User: A methionine sits on a helix beside an exposed strand of my target, a KTSC domain-containing protein from Adhaeribacter. How does this 88-residue minibinder meet that site?

Target: MNRKYLQSSNVSAVRYQPFTGLLEIAFHDGQVYQYFKVPAKLYSDMMHASSHGNFFNYNIRRQFTYRKLG

Starting binder: SVTIRYSPSVRRTDSGQWELTLVARARDDDTGEERPDIEVFFLDSRAELKAEIRKKLAESGAPVDVMSDSEREPMKAFLERLRGVLAQ

Structure prediction before any mutation:
């Protein structure tokens, strides 16, 4: 199975810095992204969502500037 | 000078994963300003949980005698809580 879109919903780790709004998301396929200036409320909503990856895709991925790390 | 405090926690999620949360709080001793850094790991098995905890212990296992007094007690408490998680 090589469906990269299915892998984007499978979050393996999250790092968040409330002071800067830095949200770092790692996926099980090894890809890592940093999103900038993410409000703390939105981080909290993501962490409480039933699917972290789905929440990210619908609410964060296209709404904030970002950098891919890996 | 900066004081760093670590607060680990572990829970089972509704999806059956292990959620490991590590909060590191760096406080500026002169101003009292505190800047938390929150790391959360979603792990599928107890073995993966133990591996991640061992990795963090190795990263934080700098000799206690080179740490400031304000860093030493939080690090010891952090390590003991992580060892408790490994014993489960």
């Amino acid at each position: 199975m090589n469906r990269k879109y299915l892998q984007s919903s499978n979050v393996s780790a999250v790092r968040y810095q409330p002071f800067t709004g830095l949200l770092e998301i790692a996926f099980h396929d090894g890809q890592v992204y940093q999103y900038f200036k993410v409000p703390a409320k939105l981080y909290s909503d993501m962490m409480h969502a039933s699917s972290h990856g789905n929440f990210f895709n619908y609410n964060i991925r296209r709404q904030f500037t970002y950098r891919k790390l890996g | 000078s900066v004081t760093i405090r670590y607060s680990p926690s572990v829970r089972r999620t509704d999806s059956g994963q292990w959620e490991l949360t590590l909060v590191a709080r760096a406080r500026d001793d002169d101003t009292g300003e505190e800047r938390p850094d929150i790391e959360v790991f979603f792990l599928d098995s107890r073995a993966e949980l133990k591996a991640e905890i061992r990795k963090k212990l190795a990263e934080s296992g700098a000799p206690v005698d080179v740490m400031s007094d304000s860093e030493r007690e939080p690090m010891k408490a952090f390590l003991e809580r992580l060892r408790g998680v490994l014993a489960q």

Model: All structures and binding outcomes here are predictions from a modeled interface, not measurements. The binder's third strand pairs with the target's strand, with backbone hydrogen bonds from binder Ile38, Val40 and Phe42 to target Tyr16, Val14 and Ser12, respectively. Val40 and Phe42 also touch that methionine, Met47. Further along, binder Asp37 forms a salt bridge with target Arg15, and binder Arg35 and Pro36 rest against a target loop.

User: Does I38V/D44H give better affinity than the starting design has?

Model: No, predicted affinity is poorer. Binder Val38 keeps the backbone bond to target Tyr16, and loop residue 44 only grazes target His28 before and after. Valine offers less nonpolar surface than isoleucine, but the contacts don't explain the drop. The starting design remains the incumbent, the best so far and the base for the next mutant.

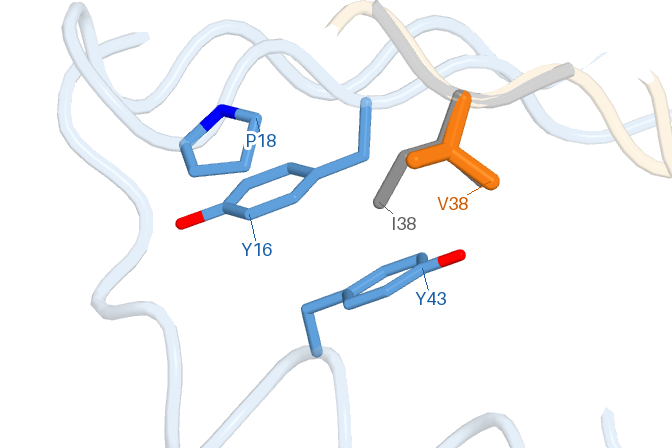
I38V near target Tyr16, Pro18 and Tyr43, with the old side chain gray, the new one orange and target residues blue. Only one of the repeated predictions is pictured each time, with dashes for its possible hydrogen bonds; the description keeps to bonds found in a majority of the models.

User: Is E34M/F42H an upgrade over the incumbent?

Model: No, it's a large predicted downgrade, with no reliable bound arrangement. Binder Glu34 only brushes target Phe19, whereas Phe42 nestles against target Val11, Ser12, Met47 and His52. A smaller, polar histidine probably suits that partly greasy patch poorly, though the two mutations aren't separated.

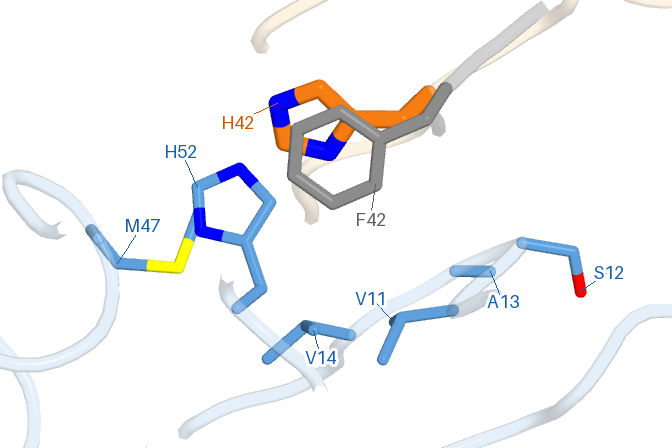
F42H laid onto the earlier design's pose, near target Val11, Met47 and His52.

User: What happens to binding with P36V?

Model: Predicted binding increases, and this mutant becomes the incumbent. Binder Pro36 touches target Pro18 and Phe19, while Val36 touches only Pro18, so added contact isn't the explanation. Valine favors strand geometry and restores the backbone NH that proline lacks, which may steady the pairing strand.

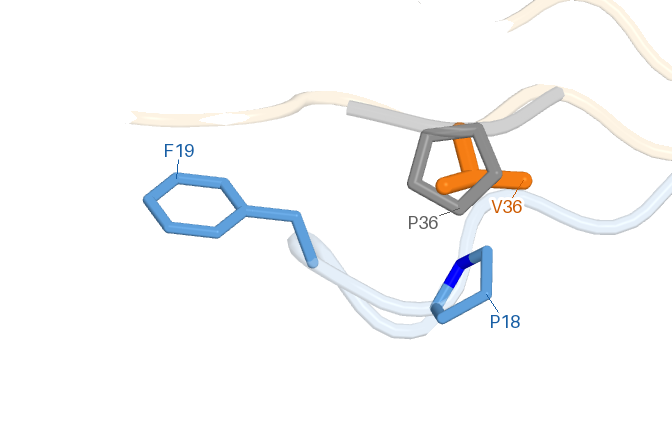
P36V beside target Pro18 and Phe19.

User: Does V40I/F41V give better affinity than the incumbent has?

Model: No, modeled affinity is poorer. Binder Ile40 keeps valine's backbone bond to target Val14 and its contact with Met47. Binder Phe41 lies against target Ala13, but Val41 hardly reaches it. A large side chain may be needed to cover so small a residue, although Ile40 could also contribute to the loss.

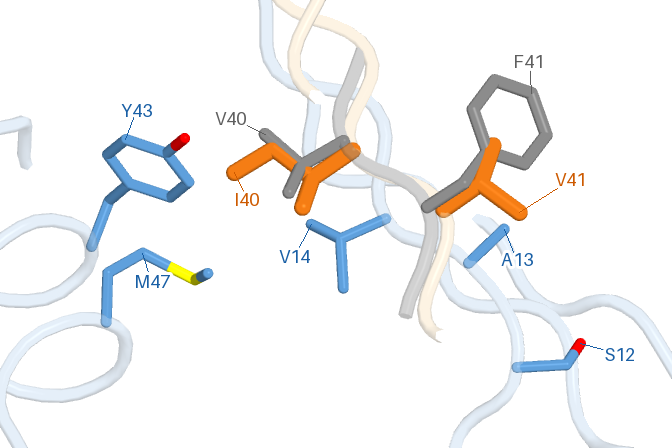
V40I/F41V near target Ala13, Val14 and Met47.

User: Is A87S an upgrade for binding?

Model: No, it's predicted to be a sideways move, and it isn't kept. Position 87 lies in the binder's second helix, where neither alanine nor serine makes lasting contact with the target.

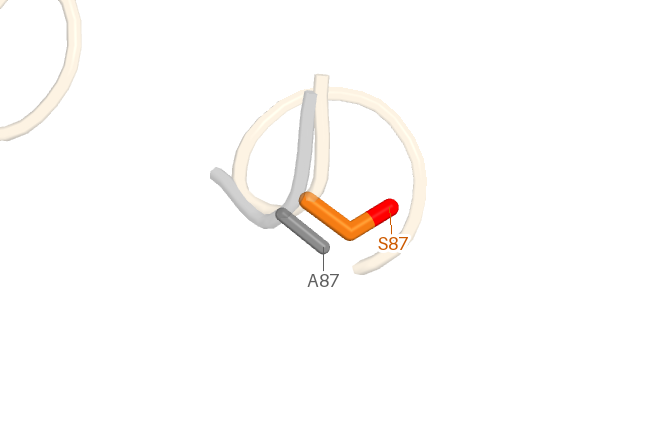
A87S, with no target residue close enough to draw.

User: If V36H/I38Y goes in, what happens to binding?

Model: Computed binding decreases. Binder Tyr38 keeps the backbone bond and adds packing against target Tyr16, Pro18 and Tyr43, but His36 only skims Pro18, where valine rests against it. Binder Asp37 loses its hydrogen bond to target Gln17, and the salt bridge with target Arg15 passes from Asp37 to Glu39. The bulkier pair may gain surface at its neighbors' expense.

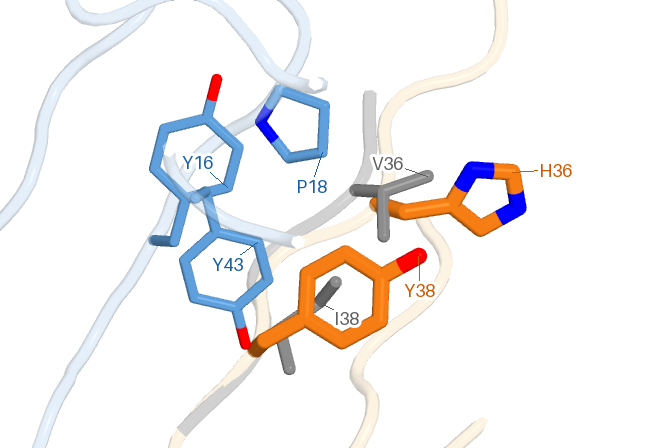
V36H/I38Y beside target Tyr16, Pro18 and Tyr43.

User: Does T21K/P63N improve affinity over the incumbent?

Model: Yes, predicted affinity is better, and both mutations carry forward. Position 21 is in the binder's second strand and 63 in its first helix. Neither has steady target contact before or after, so contacts offer no explanation. Removing a helical proline might help the fold.

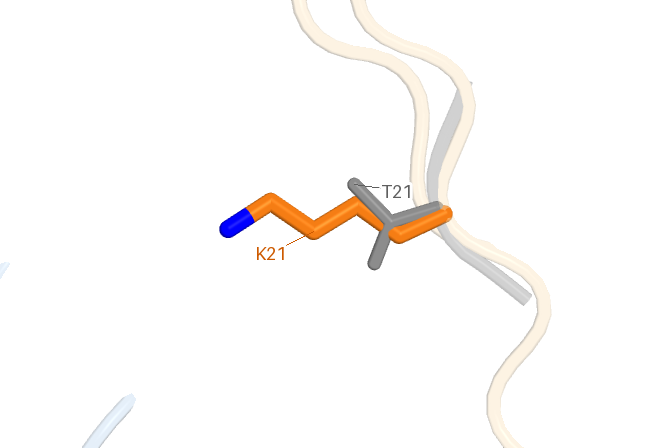
T21K, with no target residue within drawing range.

User: Is D37S/I38M an upgrade?

Model: No, it's a modeled downgrade. Binder Met38 keeps the backbone bond and the contact with target Tyr43 that Ile38 makes in this incumbent. Binder Ser37, short and neutral, gives up aspartate's salt bridge to target Arg15 and hydrogen bond to target Gln17. That loss is a plausible cause, even though binder Glu39 picks up a bridge to Arg15.

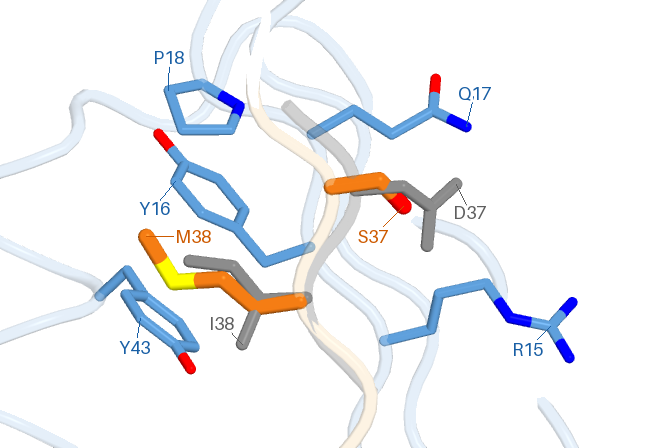
D37S/I38M near target Arg15, Gln17 and Tyr43.

User: What does introducing P8L/S70E do to binding?

Model: Predicted binding increases, making this the new incumbent. Position 8 in the binder's first strand and 70 in its second helix have no steady target contact in either form. Replacing a strand proline may regularize the sheet, but the contacts don't account for the gain, and neither mutation is tested alone.

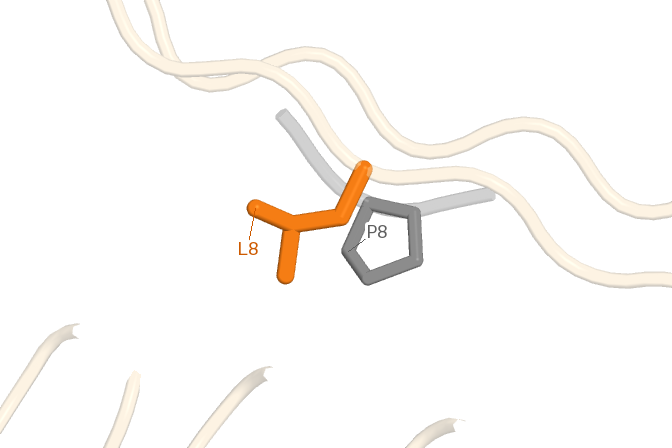
P8L, with no target residue near enough to show.

User: Does V40Y/F42Y give better affinity?

Model: No, computed affinity is far poorer. Binder Tyr40 retains valine's contacts with target Val14 and Met47. Binder Tyr42 gains a hydrogen bond to target His52 and packs against Ser12, but loses phenylalanine's contacts with Val11 and Met47. The hydroxyl may draw the ring off those nonpolar residues, and the bulk at 40 may cost something too.

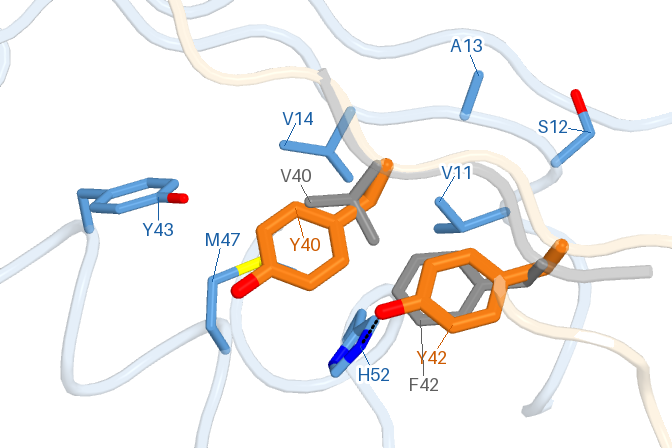
V40Y/F42Y near target Val11, Val14, Met47 and His52.

User: Is E33R/I38V an upgrade over the incumbent?

Model: No, it's a predicted downgrade. Binder Arg33 loses glutamate's faint touch on target Phe19. Binder Val38 holds the backbone bond but no longer reaches target Tyr43. Both mutants containing I38V fall behind, which suggests that isoleucine's extra carbon is useful.

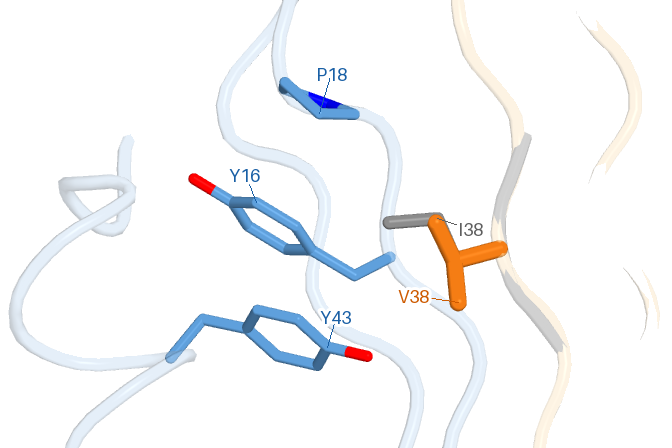
I38V beside target Tyr16, Pro18 and Tyr43.

User: What happens to binding with D37E/F42N?

Model: Predicted binding decreases sharply, and no trustworthy complex emerges, so the new contacts are unknown. Binder Glu37 preserves the charge that pairs with target Arg15, while Asn42 removes the ring that covers target Val11, Met47 and His52. That more drastic change is the likelier cause.

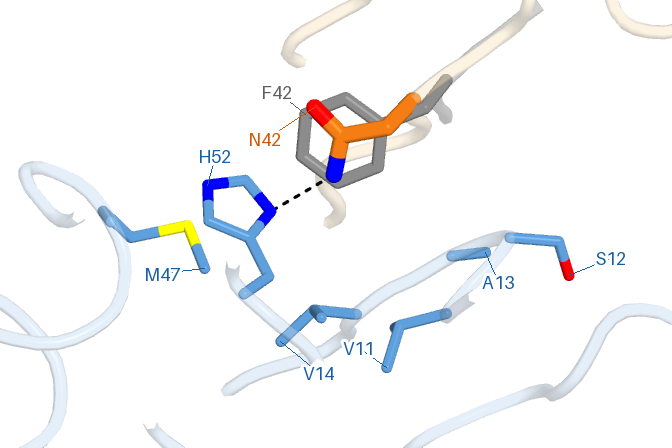
F42N near target Val11, Met47 and His52.

User: Does F41I/F42L give better affinity than the incumbent has?

Model: No, modeled affinity is poorer. Binder Ile41 only grazes target Ala13. Binder Leu42 keeps the backbone bond to target Ser12 but loses the packing against Val11, Met47 and His52, and binder Asp37 loses packing against target Arg15. Hydrophobicity apparently isn't enough without the reach of the rings.

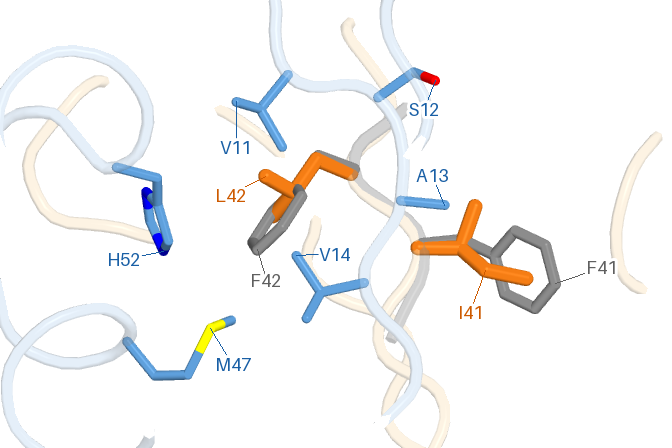
F41I/F42L near target Val11, Ala13, Met47 and His52.

User: Is F42I alone an upgrade?

Model: No, it's a computed downgrade. Binder Ile42 still bonds to the backbone of target Ser12 and touches His52, but misses Val11 and Met47. This single mutation shows that the side chain at 42 matters, probably because a flat ring spans a patch that a short, branched chain cannot.

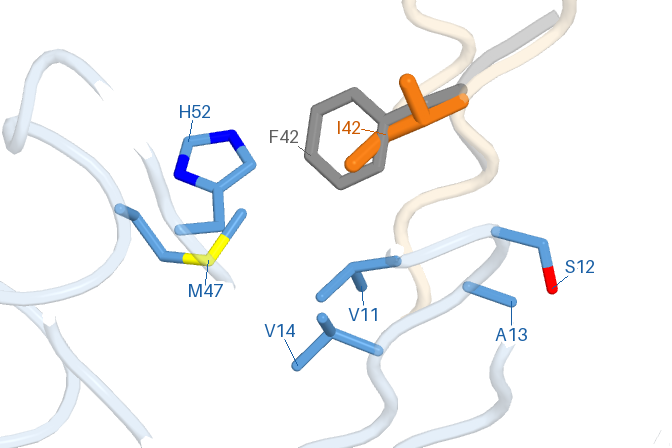
F42I beside target Val11, Ser12, Met47 and His52.

User: If F41V/F42L goes in, what happens to binding?

Model: Binding is expected to decrease. Binder Val41 barely reaches target Ala13, Leu42 retains only its backbone bond, and Asp37 again loses packing against target Arg15. A new contact between binder Ile38 and target Pro18 seems too little to compensate.

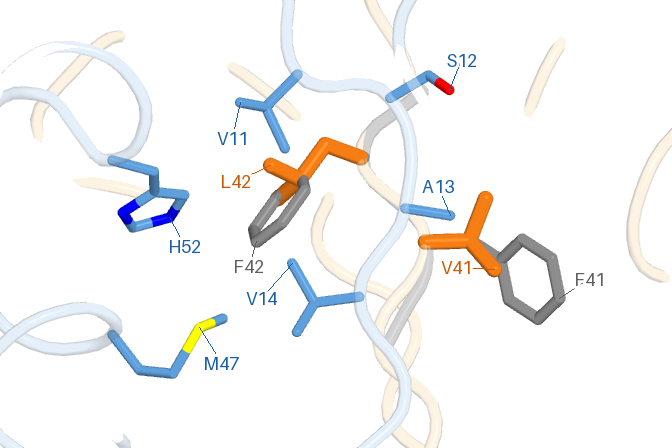
F41V/F42L near target Ser12, Ala13 and Met47.

User: Does Q17N/I38S improve affinity?

Model: No, predicted affinity is far poorer. The binder's own Gln17, in its second strand, loses only a glancing contact with target His28 on becoming asparagine. Binder Ser38 keeps the backbone bond but leaves target Tyr43. Serine is small, polar and a weaker strand former than isoleucine, which may outweigh the packing gained by binder Asp37 and Phe42.

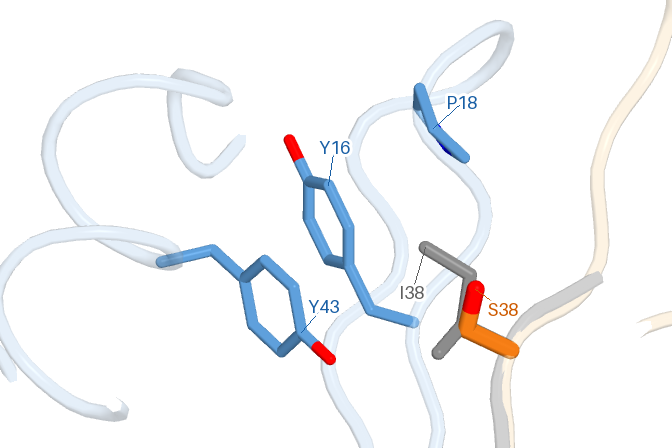
I38S near target Tyr16, Pro18 and Tyr43.

User: Is R35S/E39R an upgrade for binding?

Model: No, it's a sideways move in the predictions, so the incumbent stays. Binder Ser35 gives up most of arginine's contact with target Phe19, but binder Glu34 and Val36 now meet that ring. Binder Arg39 lies against target Arg15, which Glu39 only brushes. The added packing may offset repulsion between the two positive charges.

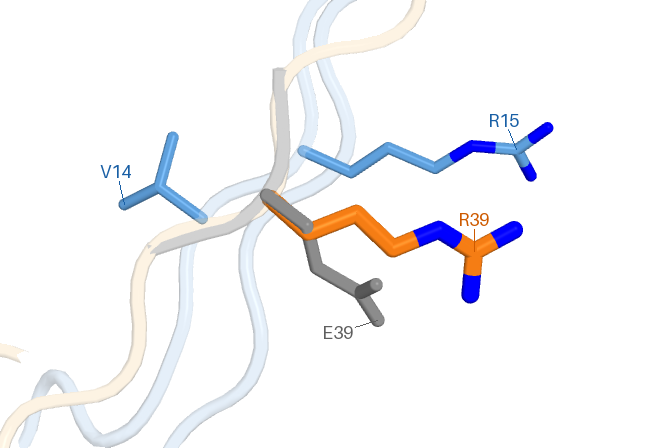
E39R beside target Val14 and Arg15.

User: What does V36I/F42Y do to binding?

Model: Modeled binding decreases greatly. Binder Ile36 touches target Pro18 as valine does, while Tyr42 again trades target Val11 and Met47 for Ser12 packing and a hydrogen bond to His52. Binder Asp37 also loses packing against target Arg15. Both F42Y mutants fall far behind, which points to the hydroxyl without isolating it.

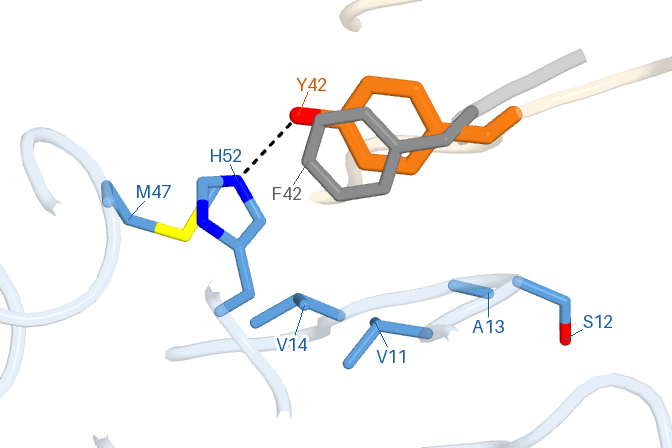
F42Y near target Val11, Ser12, Met47 and His52.

User: Which design is best overall?

Model: The one carrying P8L/T21K/P36V/P63N/S70E, which has a confidently modeled interface and is predicted to bind far better than the start.

Final binder: SVTIRYSLSVRRTDSGQWELKLVARARDDDTGEERVDIEVFFLDSRAELKAEIRKKLAESGANVDVMSDEEREPMKAFLERLRGVLAQ

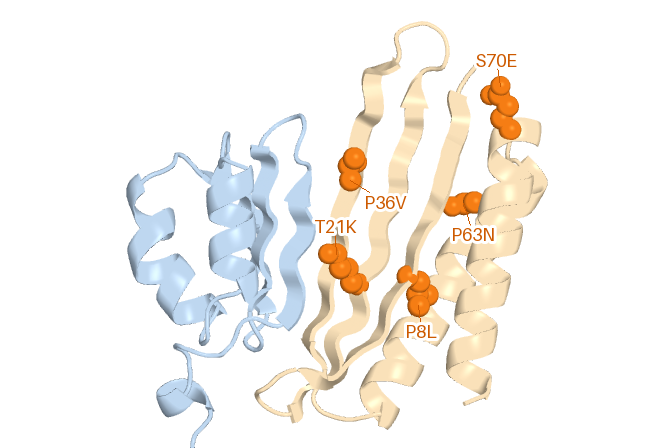
The final complex, with the target pale blue, the binder pale orange and side chains that differ from the start as orange spheres.

User: What does this target want from a binder?

Model: The predictions favor a strand whose positions 38, 40 and 42 pair with the backbone of target Tyr16, Val14 and Ser12. The clearest side-chain preference is phenylalanine at 42, covering target Val11, Met47 and His52. Mutants with aliphatic replacements there do worse, and those with histidine, asparagine or tyrosine do far worse.

On the less direct evidence of paired mutations, they also favor binder Ile38 against target Tyr43, Asp37 facing target Arg15 and Gln17, a compact Val40 on target Met47, and a broad Phe41 over target Ala13. Avoid shrinking 38 or 41, or trading nonpolar packing at 42 for a hydrogen bond. Binder positions 35 and 39 appear more tolerant.

At 36, next to target Pro18, valine is favored over proline. Every predicted gain includes replacing a proline in a strand or helix, twice away from the interface, which suggests that a regular scaffold behind the pairing strand helps too.